Designing an antibody against the competence protein ComFB

The site on the bacterial competence protein ComFB posed a problem of mixed chemistry. Its largely helical surface set charged side chains and amides beside aromatic and aliphatic ones. A binder had to cover the greasy parts without stranding polar groups, which are costly to take out of water unless they find new partners.

The target sequence was: MSELQSVHNYYERPVFNHIQENYLNVGLTENQLADMACIALNRIAPRYIRHDIDMSFYMSSEEYQEIQTRVEKAVKKAFKKVKKLDGLERT

The starting antibody Fv, with its heavy and light variable domains, was: VH: QVQLQQSGTELMRPGASVKISCKAFGYTNDYFFFNWMKQRPGQGLDWIGYIDFEYGRTTNNRKFKGKATLTVDRSSSTAYMELSSLTSEDSAVYYCARSGYLQFYFRYWGQGTLVTVSA VL: DIVLTQSPTYLAVSLGQRATISCRASESLSEPSAENIHWYQQKPGQPPKLLIYRLSRLQSGIPARFSGSGSRTDFTLTINPVETDDVATYYCQQSDIHSSTFGSGTKLEIK

Predicted starting complex, target first:
């Protein structure tokens, strides 16, 4: 059963990293950042894999840039949604 | 915030090897790469390679294949670069830099490590 | 291997004027691959500092007077207006999962 625990959505690493690099200082809590990640991942068609490392070997530069753009757009939309909800919760 | 702290200055003789370190602080997940750059005095930057912090997989610039060996120790959050068979051409400041997963631009840099190779 | 050639090597600009730094790639970059171009500022005794990433995105904490643009082989960093704090060497970078290359550098001075 431990091998099943290795199955994950490929987009988890790119989405989590993008949030860490660009959204830690925007006034959101850890829970709100996690909600943002969920929203972003649900906007991207998932790609389930077990091993990430060989993806970089086979992907073109253009494919990596397209993935990065897709992640950027999805996270930006997720941030807007979380900020709207945050405004309602604070006041 | 993310910070990178490199090991100190190295004074080396030709033919020796040196191992310099780069310790990361303040990160919140393991999804990043350590990159290494060489800068000789008054000159530009040469990219040496990167190592994936989580999996330890490396990609090296062909120019440095056989010269530089990259490793990482996850338990200490430290990347290492070993330079072998040193010559005077290896005298430079060496930088580590952190890039995010699949984002090969460098937002966070170490302070640099001076390596001087002299007879 | 892509070679990045910057021009001019040496640029002297009066305070308050526009500085334009060019970075030319030895191979044409497709529209998605132009997002692989980044810009750095380096002052003596310091590591480089990221200014512009993925062609035109301004790094957090960098003044809006810095901007990036370009396509195919020709990429530009613009500083407008130039201030005294901008005396530094500027590098372009092309990068992807497989490799990273820095430009030859442009040293900016104030007249």
């Amino acid at each position: 059963m431990s091998e099943l625990q290795s199955v994950h959505n490929y987009y988890e690493r790119p989405v989590f990293n993008h949030i860490q690099e660009n959204y830690l200082n925007v006034g959101l809590t850890e829970n709100q950042l996690a909600d943002m990640a969920c929203i972003a991942l649900n906007r991207i068609a998932p790609r389930y894999i077990r091993h990430d490392i060989d993806m970089s070997f086979y992907m073109s530069s253009e494919e990596y840039q397209e993935i990065q753009t897709r992640v950027e757009k999805a996270v930006k939309k997720a941030f807007k949604k979380v900020k709207k909800l945050d405004g309602l919760e604070r006041t | 915030q993310v910070q990178l702290q490199q090991s100190g200055t190295e004074l080396m003789r030709p033919g020796a090897s040196v191992k310099i370190s780069c310790k990361a602080f303040g990160y919140t997940n393991d999804y990043f790469f350590f990159n290494w750059m060489k800068q000789r005095p008054g000159q530009g930057l040469d990219w040496i390679g990167y190592i994936d912090f989580e999996y330890g997989r490396t990609t090296n610039n062909r120019k440095f294949k056989g010269k530089a060996t990259l490793t990482v120790d996850r338990s200490s959050s430290t990347a290492y670069m070993e330079l072998s068979s040193l010559t005077s051409e290896d005298s430079a400041v060496y930088y580590c830099a952190r890039s995010g997963y699949l984002q090969f631009y460098f937002r966070y840099w170490g302070q640099g490590t001076l390596v001087t190779v002299s007879a | 291997d892509i070679v990045l050639t910057q021009s001019p090597t040496y640029l002297a600009v009066s305070l308050g004027q526009r500085a334009t730094i060019s970075c030319r790639a030895s191979e044409s970059l497709s529209e998605p691959s132009a997002e692989n171009i980044h810009w750095y500022q380096q002052k003596p005794g310091q590591p480089p500092k990221l200014l512009i990433y993925r062609l035109s995105r301004l790094q957090s904490g960098i003044p809006a007077r810095f901007s990036g643009s370009g396509s195919r082989t020709d990429f530009t960093l613009t500083i407008n207006p130039v201030e005294t704090d901008d005396v530094a060497t500027y590098y372009c970078q092309q990068s992807d999962i497989h490799s990273s290359t820095f430009g030859s550098g442009t040293k900016l001075e104030i007249k």

Numbering runs sequentially along each chain rather than following an antibody scheme. Every structure and binding outcome here came from computation, not experiment. Each trial was built on, and compared with, the best design so far, called the baseline.

Trial 1 changed heavy Leu102 to Arg, in CDR-H3, and in this model appeared to leave the binder worse at binding. The leucine had packed against target Tyr64, whereas the arginine variant could not be placed reliably. A charge may have been unwelcome on this nonpolar patch, and the leucine stayed.

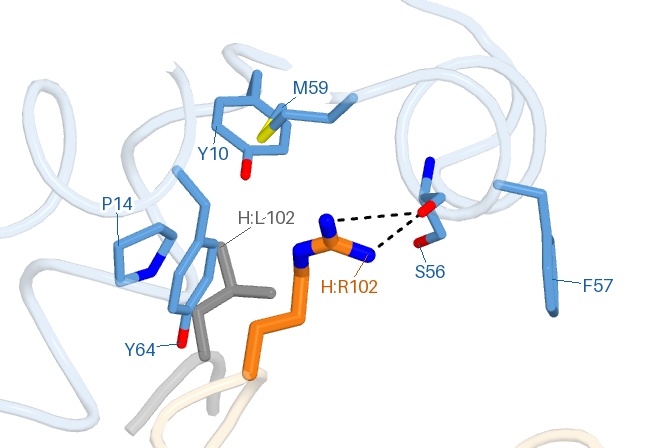
Heavy Leu102 to Arg near target Pro14 and Tyr64, with the old side chain gray, the new one orange and target residues blue. Each close-up shows one of several predicted models, with close polar atoms joined by dashes; the description keeps to bonds found in a majority of the models.

In trial 2, heavy Gln103 to Tyr was predicted to make the binder far more potent. The glutamine had hydrogen-bonded to target Asn17; the tyrosine instead lay against target Gln68 and hydrogen-bonded to Glu72. The whole pose shifted, with heavy Tyr101 gaining a hydrogen bond to target Arg13 while light Asn36 and Arg54 lost theirs to target Gln65. The benefit probably reflected both the larger ring and this reseating. The variant became the baseline.

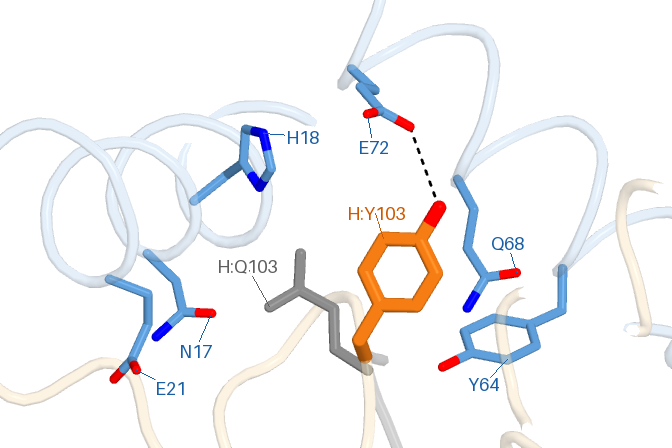
Heavy Gln103 to Tyr, with target Asn17, Gln68 and Glu72.

Trial 3 combined heavy Arg107 to Lys with light Asn36 to Tyr, and according to the prediction bound far worse. The arginine had held target Glu21 by a salt bridge and a hydrogen bond to its backbone, while the asparagine had hydrogen-bonded to target Gln68. No dependable pose emerged afterward. Lysine lacks arginine's broad array of donors and tyrosine is much bulkier than asparagine, so either could have been responsible. Both were dropped.

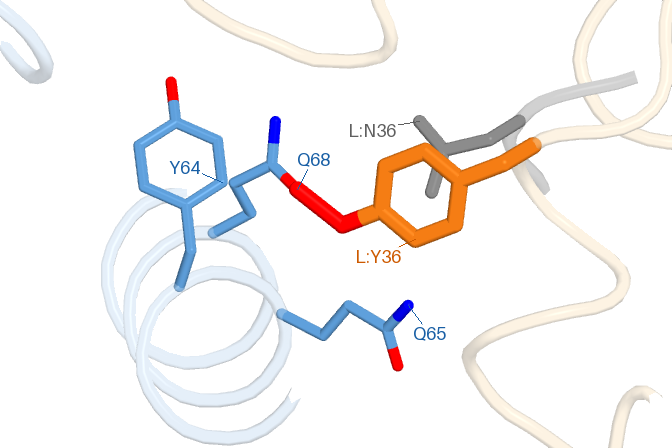
Light Asn36 to Tyr, with target Tyr64, Gln65 and Gln68.

With heavy Tyr31 to Gln and heavy Arg57 to Val in trial 4, predicted binding was maintained. In CDR-H1, the glutamine preserved the packing on target Arg13 and the backbone hydrogen bond to Asn17, but lost Phe16. In CDR-H2, the valine gave up the arginine's contact with target Asp54. Neither lost contact seemed essential, although gains elsewhere may have compensated. The baseline stood.

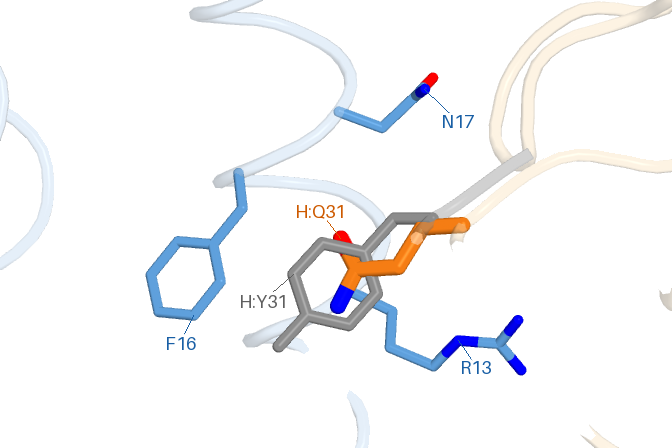
Heavy Tyr31 to Gln, with target Arg13, Phe16 and Asn17.

Trial 5 tested heavy Arg57 to Tyr alone, which appeared to leave modelled binding no better or worse. The ring traded contact with target Asp54 for packing on target Asp52 and Ile53. The positive charge was apparently dispensable, but the mutation was not kept.

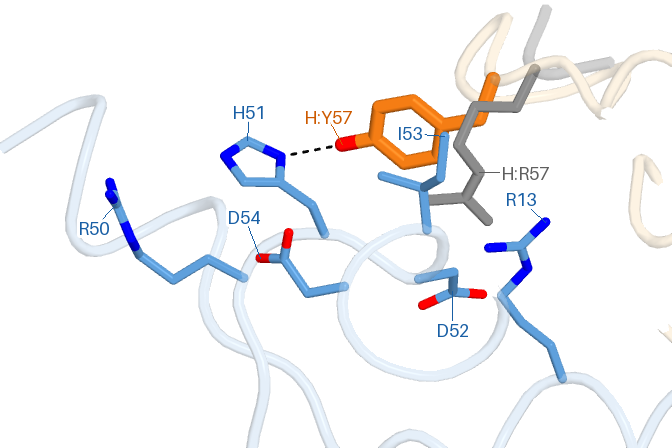
Heavy Arg57 to Tyr, with target Asp52, Ile53 and Asp54.

Heavy Asn29 to Gly, in trial 6, was expected to give an equally potent binder. Both residues only grazed target Gln20, so removing the side chain probably cost little. The baseline did not change.

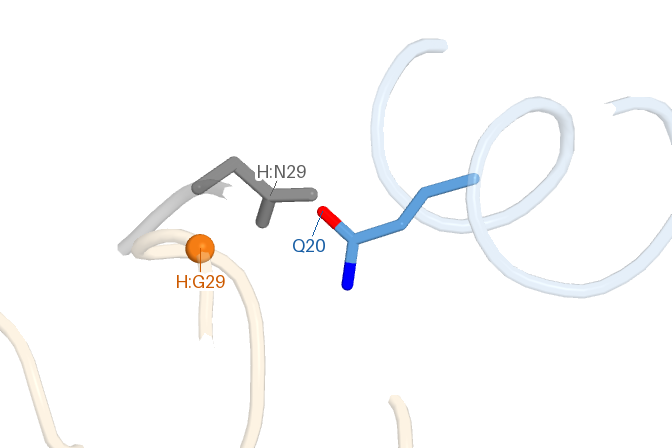
Heavy Asn29 to Gly, with target Gln20.

Trial 7 paired heavy Tyr103 to Phe with light Ser33 to Ala, and the variant was predicted to bind better. Each mutation removed a hydroxyl and its hydrogen bond, to target Glu72 and Gln65 respectively. The phenylalanine packed against target His18, Gln68 and Glu72, while neighboring heavy Leu102 settled onto target Pro14 and Tyr64. This suggested that the ring at heavy 103 mattered more than its hydroxyl, though neither mutation was isolated. Both were carried forward.

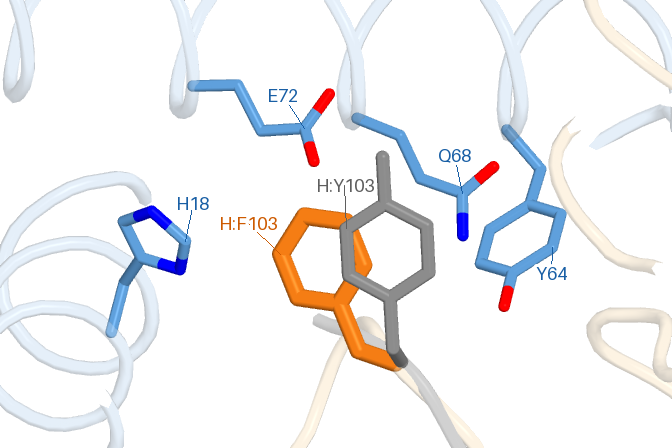
Heavy Tyr103 to Phe, with target His18, Gln68 and Glu72.

With light Arg57 to Ile in trial 8, computed binding was reduced. This CDR-L2 arginine had formed a salt bridge with target Glu72, and the shorter, uncharged isoleucine made no lasting contact. Losing the charge pair was the likely cause, and the arginine was retained.

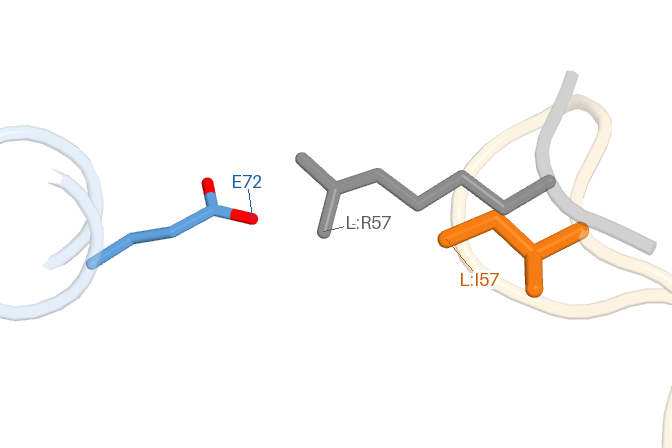
Light Arg57 to Ile, with target Glu72.

Trial 9 changed heavy Asp30 to Thr and heavy Tyr101 to Phe, which in the model left the binder better at binding. The threonine brushed target Arg13, where the aspartate had made no stable contact. The phenylalanine gave up hydrogen bonds to target Arg13 and Asn17 but packed across Arg13, Pro14 and Asn17. A plain ring may have suited the proline and the hydrocarbon stems of its neighbors, but the threonine could also have contributed. Both entered the baseline.

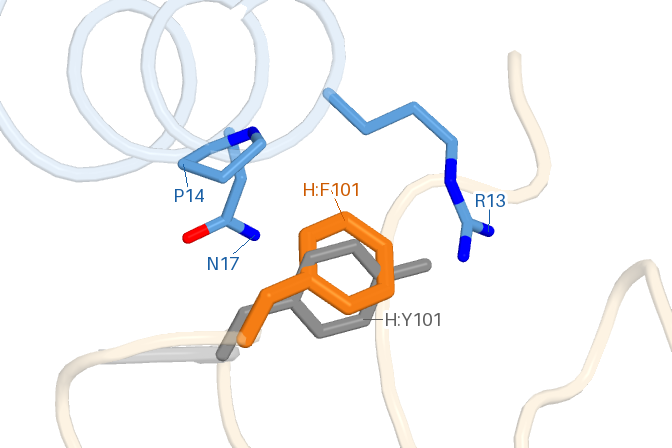
Heavy Tyr101 to Phe, with target Arg13, Pro14 and Asn17.

In trial 10, heavy Tyr55 to Val, heavy Arg107 to Glu and light Tyr53 to Pro were together predicted to lower potency. The valine kept little of the tyrosine's packing on target Arg13. The glutamate lost the arginine's bonds to target Glu21 and Asn22, and its charge would tend to repel Glu21. The framework proline lost a faint contact with target Asn22 and may have strained the backbone. With several plausible causes, none could be singled out, and all were discarded.

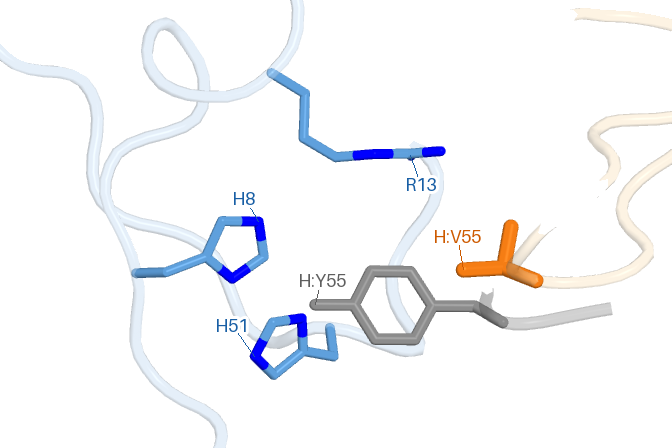
Heavy Tyr55 to Val, with target His8, Arg13 and His51.

Trial 11, heavy Arg57 to Phe with heavy Tyr105 to Phe, bound no differently according to the prediction. The ring at heavy 57 extended contact from target Ile53 to Asp52 and Ser56, while heavy 105 lost a marginal touch on target Asn22. Light His98 also lost its hydrogen bond to the backbone of target Met59, so gains and losses may have cancelled. Neither mutation was adopted.

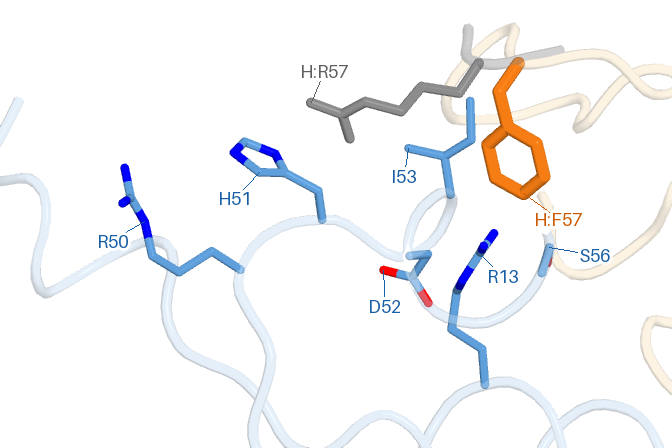
Heavy Arg57 to Phe, with target Asp52, Ile53 and Ser56.

With heavy Asn29 to Ser, heavy Arg57 to Trp and light Ser95 to Thr in trial 12, predicted binding was enhanced. The serine kept the hydrogen bond that the asparagine had by then formed with target Gln20, and the tryptophan packed on target Ile53 as the arginine had. The threonine, in CDR-L3, just reached target Tyr64, and adjacent light Asp96 gained packing on target Ser61. These modest differences did not clearly explain the improvement. The trio joined the baseline.

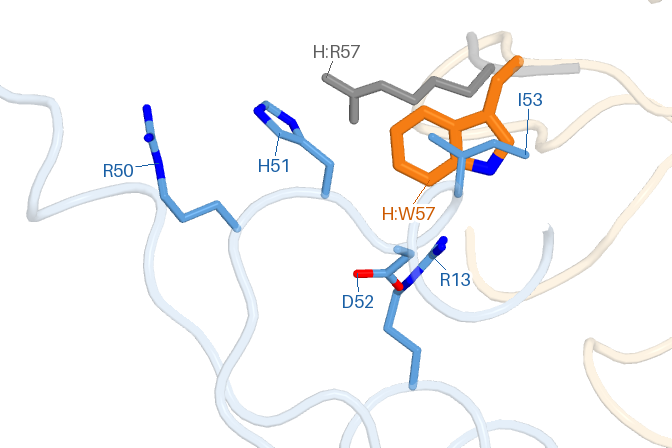
Heavy Arg57 to Trp, with target His51, Asp52 and Ile53.

Trial 13 brought heavy Tyr27 to Trp, heavy Tyr31 to Ile and light Ser30 to Asn, and appeared to worsen modelled binding. Heavy 27 had no steady contact in either form. The isoleucine still covered target Arg13 and Phe16 but no longer packed on Asn17, and light Asn30 and Pro32 were no longer in contact with target Gln65. Since glutamine had been tolerated at heavy 31, loss of that ring was not an obvious sole cause. The baseline stood.

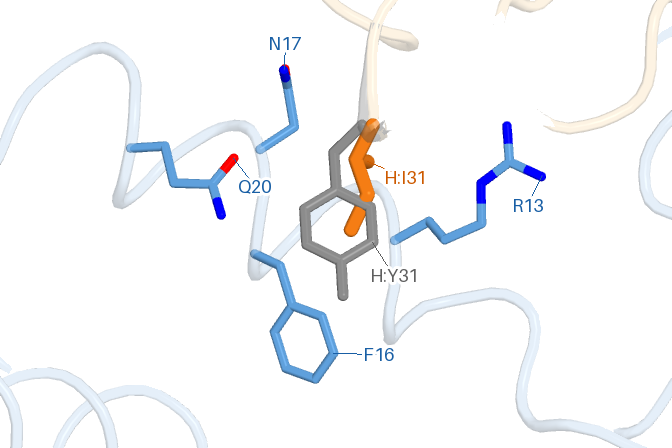
Heavy Tyr31 to Ile, with target Arg13, Phe16 and Asn17.

Light Pro32 to Thr, in trial 14, was expected to leave potency about equal. This CDR-L1 position exchanged packing on target Gln65 for a hydrogen bond to it, apparently an even trade. The proline remained.

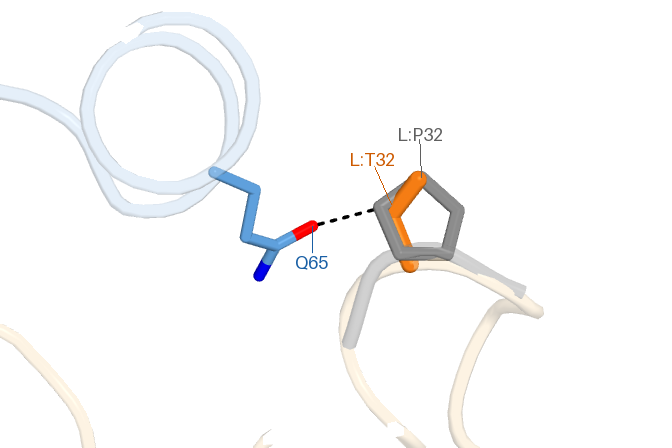
Light Pro32 to Thr, with target Gln65.

Trial 15 combined heavy Trp57 to Tyr, heavy Phe103 to Gln and heavy Phe104 to Gln, and was predicted to bind worse. The tyrosine still packed on target Ile53. Heavy Gln103 hydrogen-bonded to target Glu72 but lost the ring's broad packing, and heavy Gln104 scarcely reached target Tyr64. Stripping aromatic surface from CDR-H3 was a plausible cause, consistent with trial 2, though not isolated here. None was kept.

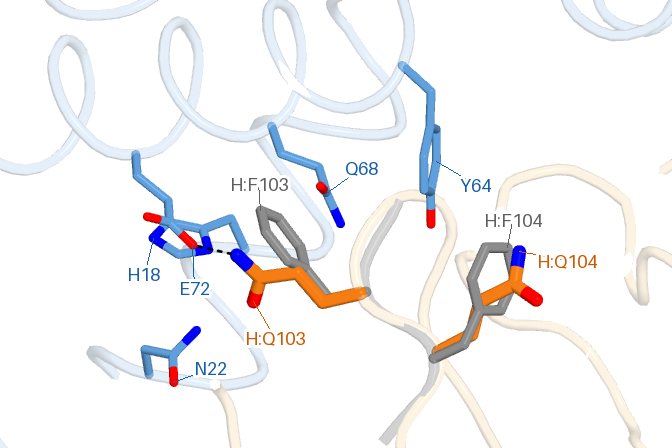
Heavy Phe103 to Gln and Phe104 to Gln, with target His18, Tyr64, Gln68 and Glu72.

With heavy Thr58 to Ile and light Arg54 to His in trial 16, computed binding was reduced. Heavy 58 only skimmed target Ile53 either way. The histidine, shorter and mostly neutral, lost the arginine's salt bridge to target Glu72, and heavy Phe103 also came away from that glutamate. As in trial 8, weakened pairing with Glu72 was the likely explanation, and the baseline was retained.

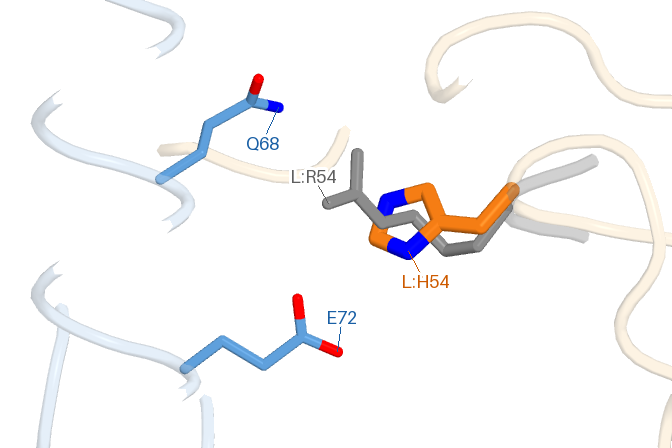
Light Arg54 to His, with target Gln68 and Glu72.

Trial 17 changed heavy Gly100 to Leu and, in this model, left the binder worse at binding. The glycine had hardly met target Asn17, whereas the leucine packed on Asn17 and Glu21. However, heavy Phe101 moved off Asn17 toward target Tyr10 and Asp52, heavy Tyr31 lost target Phe16, and heavy Glu54 lost its salt bridge to target Arg13. The added bulk seemed to displace better contacts than it made, so the glycine stayed.

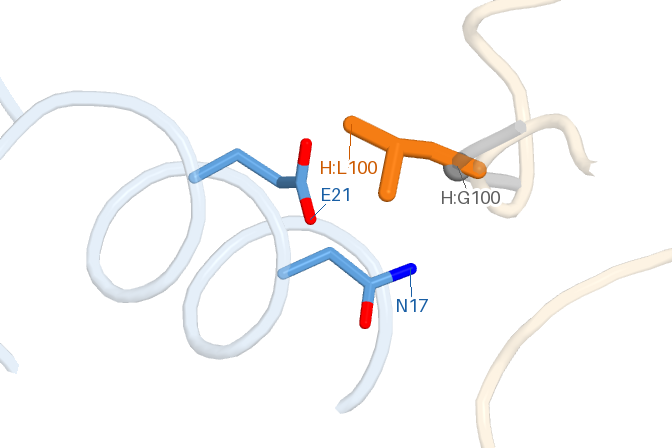
Heavy Gly100 to Leu, with target Asn17 and Glu21.

The best design overall was the one from trial 12, predicted to bind far better than the start and with a confidently modelled interface. It carried heavy Ser29, Thr30, Trp57, Phe101 and Phe103, and light Ala33 and Thr95.

Its sequence was: VH: QVQLQQSGTELMRPGASVKISCKAFGYTSTYFFFNWMKQRPGQGLDWIGYIDFEYGWTTNNRKFKGKATLTVDRSSSTAYMELSSLTSEDSAVYYCARSGFLFFYFRYWGQGTLVTVSA VL: DIVLTQSPTYLAVSLGQRATISCRASESLSEPAAENIHWYQQKPGQPPKLLIYRLSRLQSGIPARFSGSGSRTDFTLTINPVETDDVATYYCQQTDIHSSTFGSGTKLEIK

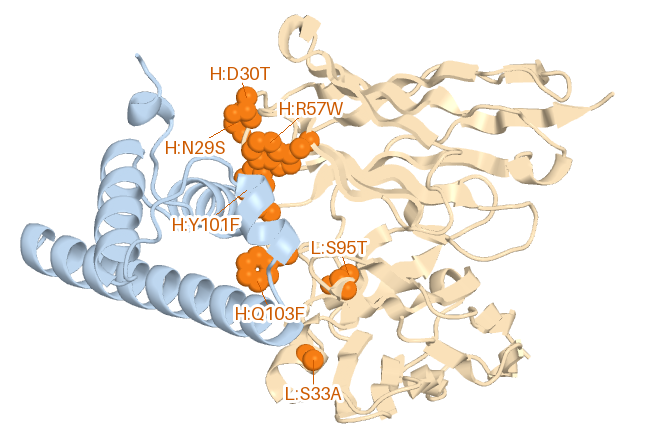
The final complex, with the target pale blue, the binder pale orange and side chains that differ from the start as orange spheres.

The predictions favored a nonpolar CDR-H3 surrounded by matched charges. Heavy Phe101 covered target Arg13, Pro14 and Asn17, and heavy Leu102 met target Pro14, Tyr64, Ile67 and Val71. Heavy Phe104 lay on target Tyr64, and heavy Phe103 spanned target His18, Gln68 and Glu72. An aromatic ring at heavy 103 was the clearest gain from a single mutation.

Around this core, the models favored arginines at heavy 107, facing target Glu21, and at light 54 and 57, facing target Glu72, though only light 57 was tested alone. Heavy Arg98 also paired with target Glu21, and heavy Asp52 and Glu54 with target Arg13, but these were never varied. Heavy 29, heavy 57 and light 32 tolerated different chemistries. The changes to avoid, on these predictions, were bulk at heavy 100, positive charge at heavy 102, amides in place of the CDR-H3 rings, and loss of the arginines that met the target's glutamates.